# Shaping a minibinder for a Styela clava glutaredoxin

Our target is glutaredoxin-2, mitochondrial-like isoform X1, from Styela clava, or possibly one domain of it: MDTVLMDSGLGFSIKMDKIEQFVNKEIKDNPVVVFSKSWCGYSGMAKTAFKDIGVKPKVIELDKIDDGAKIQQYLAKITGGNTVPRVFVHGKFIGGGSETRSMAKSGKLLELINKGA

Our starting binder has 65 residues: DEDSLQALQQFDFDDGLPVALQVRRKFRRMQRAFDREGFTRRERRIFIRGWLRQLRRALRARLRR

In silico complex, binder last:
Amino acid sequence: MDTVLMDSGLGFSIKMDKIEQFVNKEIKDNPVVVFSKSWCGYSGMAKTAFKDIGVKPKVIELDKIDDGAKIQQYLAKITGGNTVPRVFVHGKFIGGGSETRSMAKSGKLLELINKGA
Amino acid sequence: DEDSLQALQQFDFDDGLPVALQVRRKFRRMQRAFDREGFTRRERRIFIRGWLRQLRRALRARLRR
Repeated sequence: MDTVLMDSGLGFSIKMDKIEQFVNKEIKDNPVVVFSKSWCGYSGMAKTAFKDIGVKPKVIELDKIDDGAKIQQYLAKITGGNTVPRVFVHGKFIGGGSETRSMAKSGKLLELINKGA
Repeated sequence: DEDSLQALQQFDFDDGLPVALQVRRKFRRMQRAFDREGFTRRERRIFIRGWLRQLRRALRARLRR
């Protein structure tokens, strides 16, 4: 019983490593990633902004997955904010809802995508 | 102001006030925030759809208590 989760200090570290690995892999492997909640207005606007320019983001709905809260916690650590959306383009955090909206309106969102990695 | 709009999507009803009054007050505050931010009709529709989903969820949870 103490081989998995009952080594709580060590088991917790391994579990957070898996959360971090998952997030970092999604950000690396996908040109556009939107960490989202399905009910969030700003998340919906971000998804629509990418769709409008012909880009299909990788969307991760944190409210629909078991580890969503832990993922959000890690995202807060690496981005400085606990809100959704958290939007990544070519491995770089570009902002939350307000920043993504601003970039979509100015045309900068498409420029970031086309800049490449 | 993004924080203000995010907070308006969360429902923590005050037991001392009618639910309908609290919902109406939040909606009016949200509409004023839309005006300040210059939200288009399309943007408001997206946001309101999500807001209504959260309201229904919160009302359901309150009834189950």

The site combines the target's S38 to T48 stretch, including W39, Y42 and M45, with T83, V84, G96 to R101 and nearby residues. The binder approaches it mainly with helices 1 and 3. Every structure and outcome here is computed, not measured. Replacements are always in the binder, and each round starts from the best design so far and is compared with it.

## Round 1: D3N/Q9N/F39R/R53I

D3 grazes the target's T83, while Q9 rests on W39 and hydrogen-bonds to G41's backbone. The binder's F39 lies against target Y42, M45 and R101, and R53 bonds to the target's backbone at S38.

The predicted binding call is much weakened, with no reliable pose. Placing arginine beside the target's R101 may contribute, but we cannot separate the replacements.

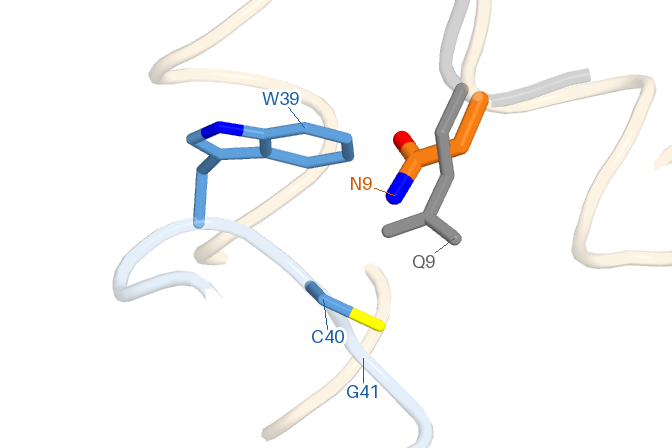
Q9N, overlaid on the earlier pose, near target W39, C40 and G41, with the old side chain gray, the new orange and the target blue. Throughout, dashed lines are the polar contacts of just the one model drawn; the text counts only contacts that most of the models share.

## Round 2: E2K/L5I/R53S/Q54M

E2 hydrogen-bonds to target G97 and S98 and, like L5, touches Y42. R53 bonds to target S38, and Q54 leans on W39.

This variant is dropped: it is predicted to bind far worse. I5 and M54 keep their partners, but K2 only touches target S98 and S53 merely brushes W39. The binder's Q6 also loses its bond to target V84, so missing hydrogen bonds are a plausible cause.

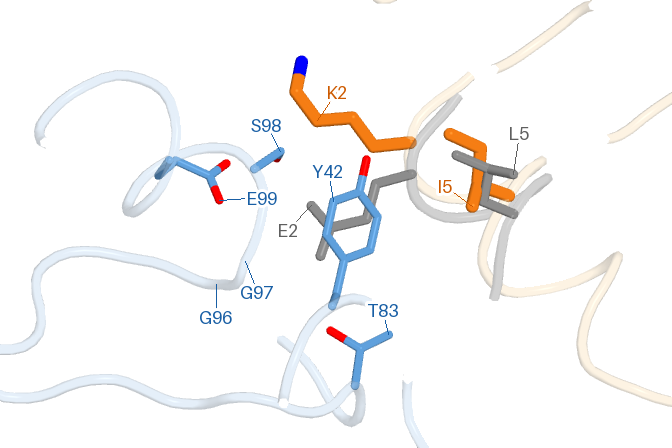
E2K/L5I near target Y42, G97, S98 and E99.

## Round 3: E2W/F39Q/I46Y

Alongside E2 and F39, we change I46, which sits in helix 3 against the target's G44, M45 and T48.

Following these replacements, the binder is expected to bind much more weakly. No trustworthy pose emerges; lost nonpolar contact at 39 or crowding at 46 could be responsible.

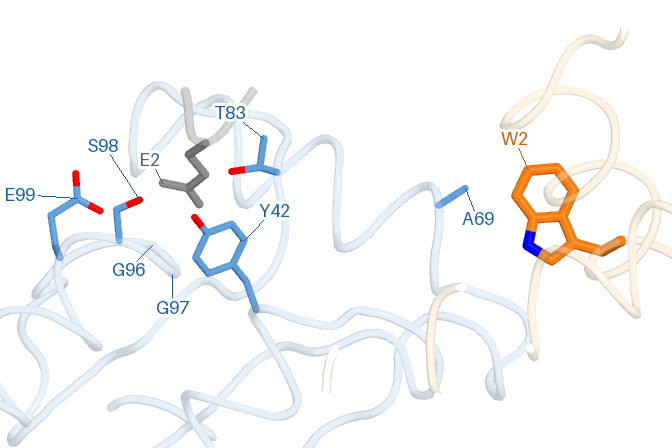
E2W, overlaid on the earlier pose, near target Y42, G97 and S98.

## Round 4: L5F/Q10D/E43L/G50L

L5 touches target Y42, while Q10 and G50 skim W39. E43 lies against target M45 and forms salt bridges with R101 and K105.

Predicted affinity sinks far below the best design so far, and the placement is uncertain. Leucine cannot form salt bridges, which is one possible reason.

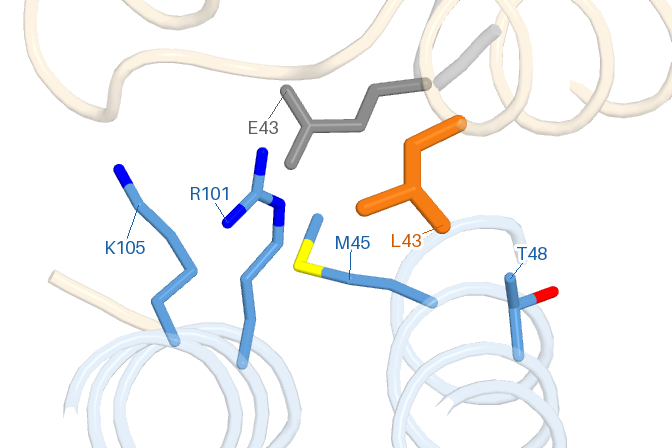
E43L near target M45, R101 and K105.

## Round 5: G50Y

G50, in helix 3, has no side chain and hardly reaches the target's W39.

The predicted binding call is improved, so we carry G50Y forward. The tyrosine spreads across target S38, W39, C40, G41 and G44, probably filling space that glycine left empty. The gain comes despite the binder's E2 letting go of target Y42 and G97.

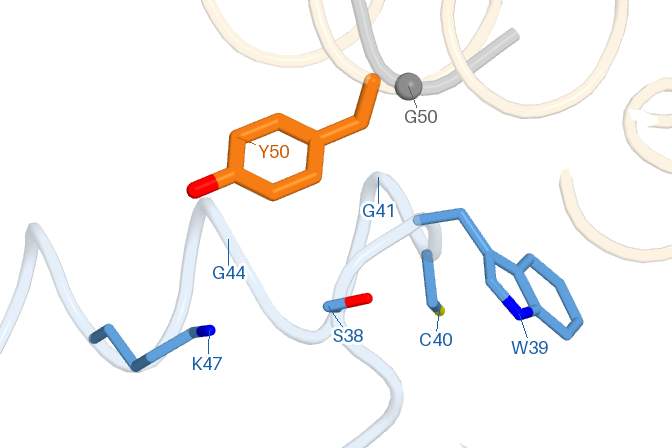
G50Y with target S38, W39, C40, G41 and G44.

## Round 6: D3P/Q6E/A7D/R42E

In helix 1, D3 and A7 have no lasting partner, while Q6 touches target Y42 and T83. The binder's R42 forms a salt bridge with target D52.

We drop this variant, which is modelled to bind far worse. E6 keeps only target Y42, and E42 loses the bridge. Turning an attraction to D52 into a repulsion probably contributes.

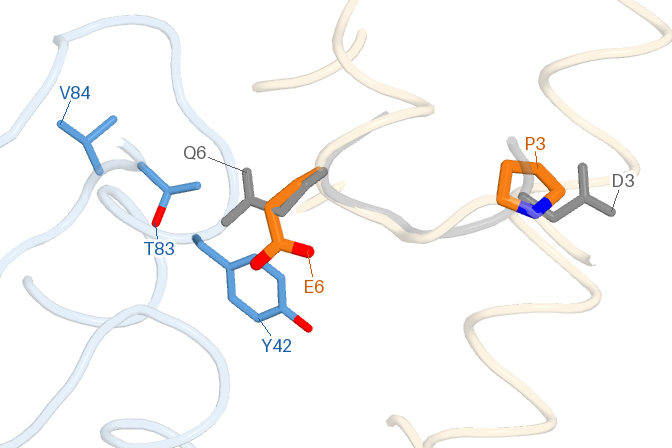
Q6E/D3P near target Y42, T83 and V84.

## Round 7: D12P/E37L/E43D/Q54G

D12 is a loop residue without a partner. E37's backbone bonds to target R101, E43 bridges R101 and K105, and Q54 touches W39.

Following these replacements, the binder is predicted to bind more strongly, and we keep them all. D43 holds target M45 and R101 but gives up K105. L37 and G54 only graze the target, while E2 regains target Y42 and bonds to S98. Proline may stiffen the loop, but the contacts don't clearly explain the gain.

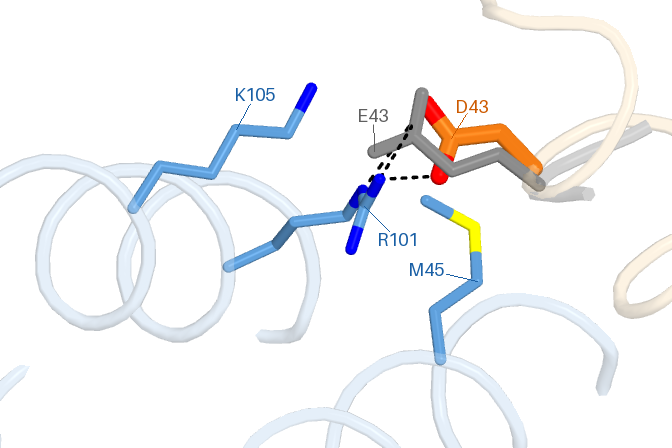
E43D with target M45, R101 and K105.

## Round 8: Q9R/R42Q/R53M

Q9 nestles against target W39 and C40 and bonds to G41's backbone. R42 pairs with target D52, and R53 engages S38 and W39.

Expected affinity falls well below the best design so far, with no dependable pose. Each replacement alters a polar contact, so any could matter.

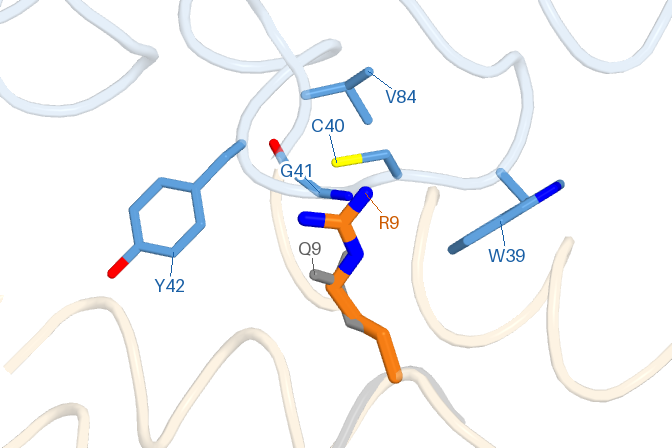
Q9R, overlaid on the earlier pose, near target W39, C40 and G41.

## Round 9: I46W

I46 fits against the target's G44, M45 and T48.

The predicted binding call is sharply weakened, and the model cannot settle on a pose. Here a single replacement is responsible. Tryptophan is probably too bulky against this helix, which would also fit the result with tyrosine in round 3.

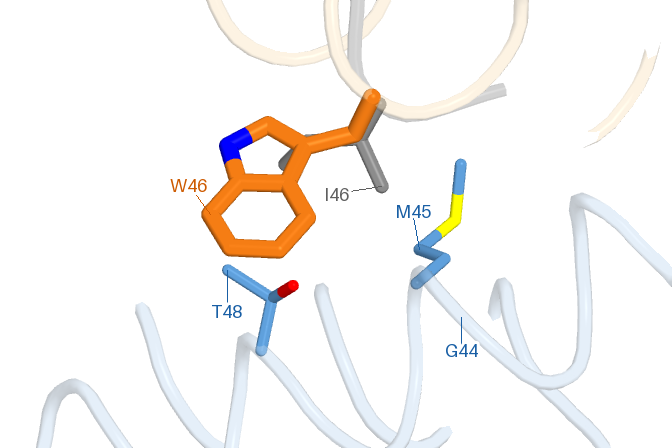
I46W beside target G44, M45 and T48.

## Round 10: Q6L/F47S/R53L/R57W

Q6 touches target Y42 and T83 and bonds to V84's backbone. F47 covers target G41, Y42 and M45; R53 bonds to S38 and, with R57, flanks W39.

This variant is discarded, with far worse predicted binding and no credible pose. Removing an aromatic ring and hydrogen-bonding groups together leaves several suspects.

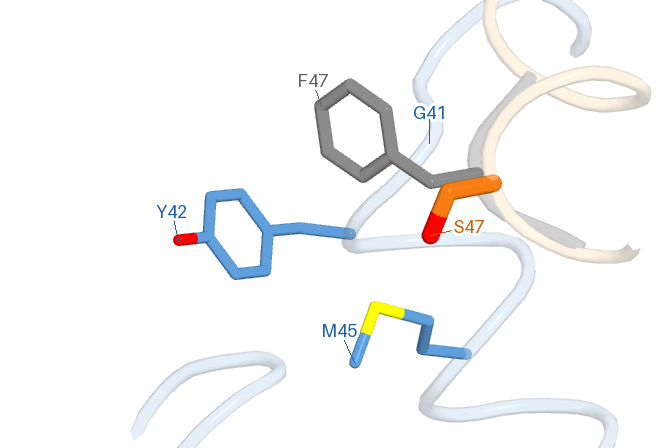
F47S, overlaid on the earlier pose, near target G41, Y42 and M45.

## Round 11: R64A

R64, at the end of helix 3, has no lasting contact with the target.

Following R64A, the binder is expected to bind about as strongly as before, so arginine stays. Alanine makes no contact either, which likely explains the indifference.

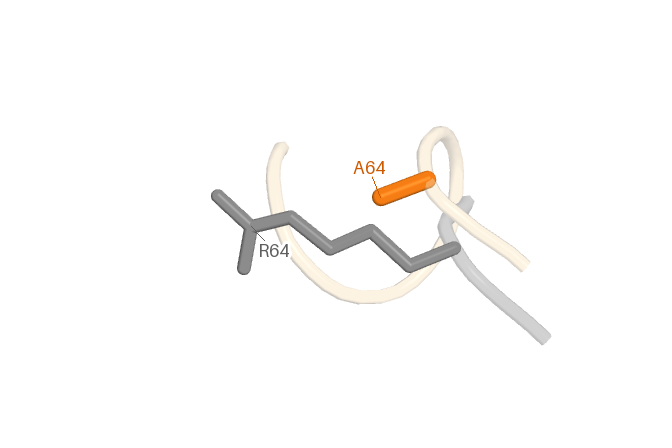
R64A, with no target residue close enough to draw.

## Round 12: R57Y

R57, in helix 3, rests against the target's W39.

Predicted affinity stays about level, and we retain arginine. Tyrosine also meets target W39, while the binder's R53 loses contact with that ring. Either side chain seems able to cover this edge.

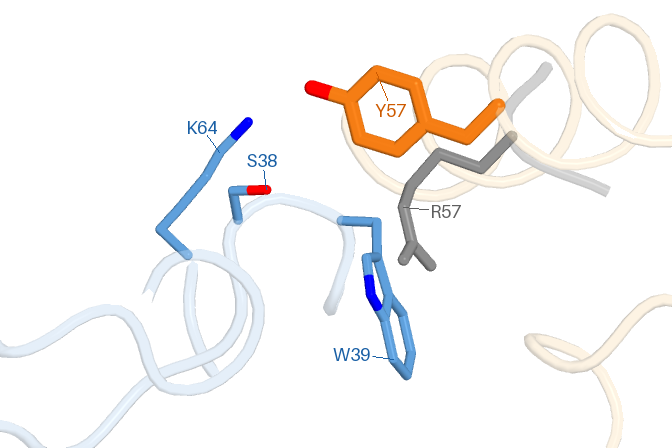
R57Y near target S38, W39 and K64.

## Round 13: D3P/S4E/G16A

D3 and S4 begin helix 1, and G16 lies in a loop. None holds the target.

The predicted binding call is improved, and we adopt the set. The new residues make no lasting contacts either, but the binder's D1 now touches target Y42 and G96 and bonds to G97, while E2 releases S98. Proline and glutamate suit a helix start and may reposition the terminus, though no replacement is tested alone.

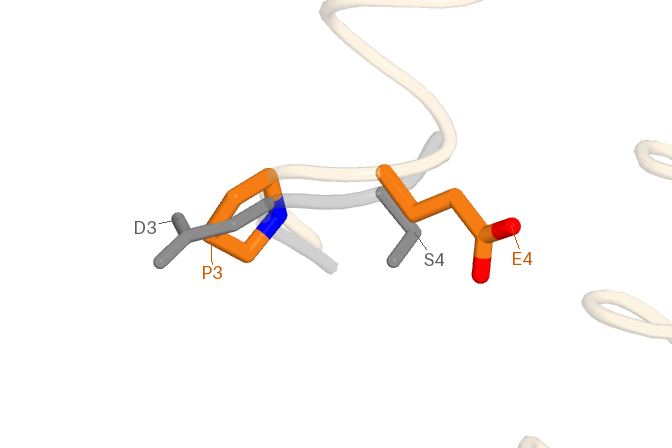
D3P/S4E, with no target residue close enough to draw.

## Round 14: Q6N/F39E/D43N

Q6 reaches the target's V84 backbone, F39 covers target Y42 and M45, and D43 pairs with target R101.

We drop this variant: predicted binding is far worse, and no convincing pose appears. A shorter reach, a charge on a nonpolar patch and a neutralized salt bridge could each contribute.

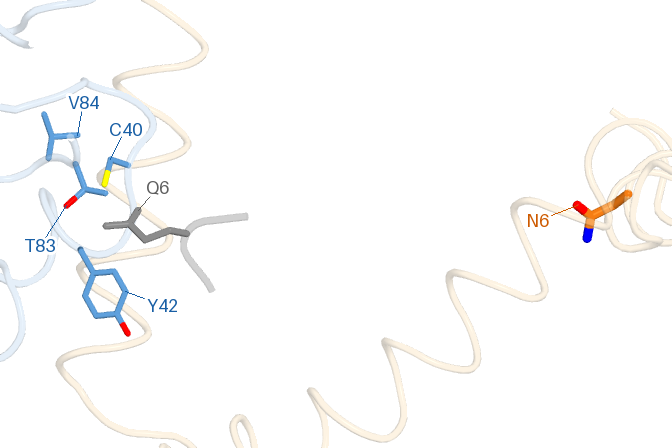
Q6N, overlaid on the earlier pose, near target Y42, T83 and V84.

## Round 15: E2F/Q6N/Q9N/L37F

E2's backbone bonds to target Y42, which L37 just brushes. Q6 and Q9 bond to the target's backbone at V84 and G41.

Following these replacements, the binder is modelled to bind much more weakly. F2 keeps its bond, and F37 makes no contact. N6 loses target T83 and V84; N9 still bonds to the backbone but loses C40. Asparagine may be too short here.

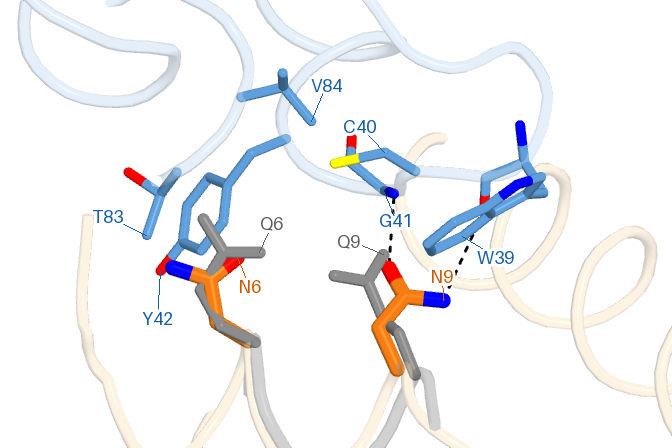
Q9N/Q6N near target W39, C40, G41, Y42, T83 and V84.

## Round 16: L37M

L37, in helix 2, only glances off the target's Y42.

Expected affinity stays roughly level, so leucine remains. Methionine makes no lasting contact, suggesting that the light touch matters little.

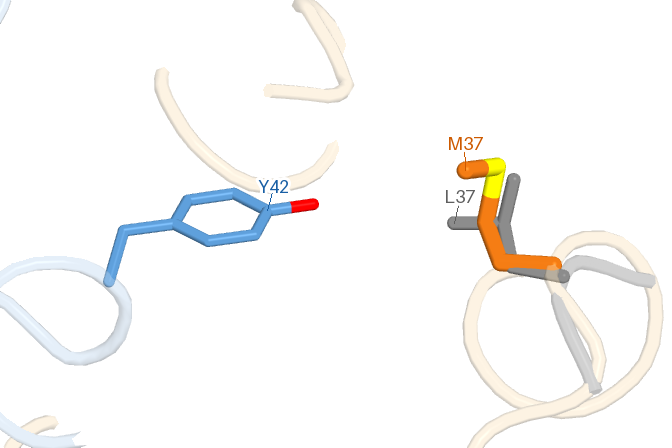
L37M near target Y42.

## What this target wants

The best design combines rounds 5, 7 and 13, and is predicted, with a confident interface, to bind far better than the start: DEPELQALQQFPFDDALPVALQVRRKFRRMQRAFDRLGFTRRDRRIFIRYWLRGLRRALRARLRR

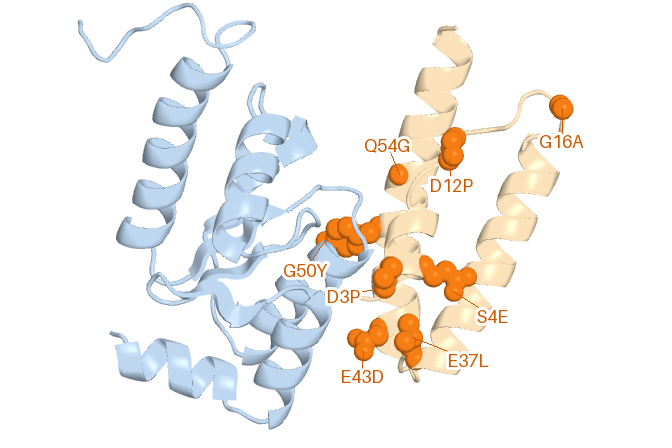
The final complex, with the target pale blue, the binder pale orange and changed side chains as orange spheres.

The predictions favor tyrosine at binder position 50, covering the target's S38 to G44 stretch, and a compact hydrophobic residue at 46. These have the clearest evidence, from single replacements.

Less directly, they favor L5, F39 and F47 around the target's Y42, and glutamines at 6 and 9 to reach its backbone. An acid at binder position 43 complements target R101, and arginine at 42 complements D52. The binder's R53 bonds to target S38 and its D1 to G97 and S98, while positions 37, 57 and 64 tolerate some change.

Above all, the predictions argue against a bulky ring at 46. More tentatively, they argue against shortening the glutamines, removing the salt bridges or making binder position 39 polar.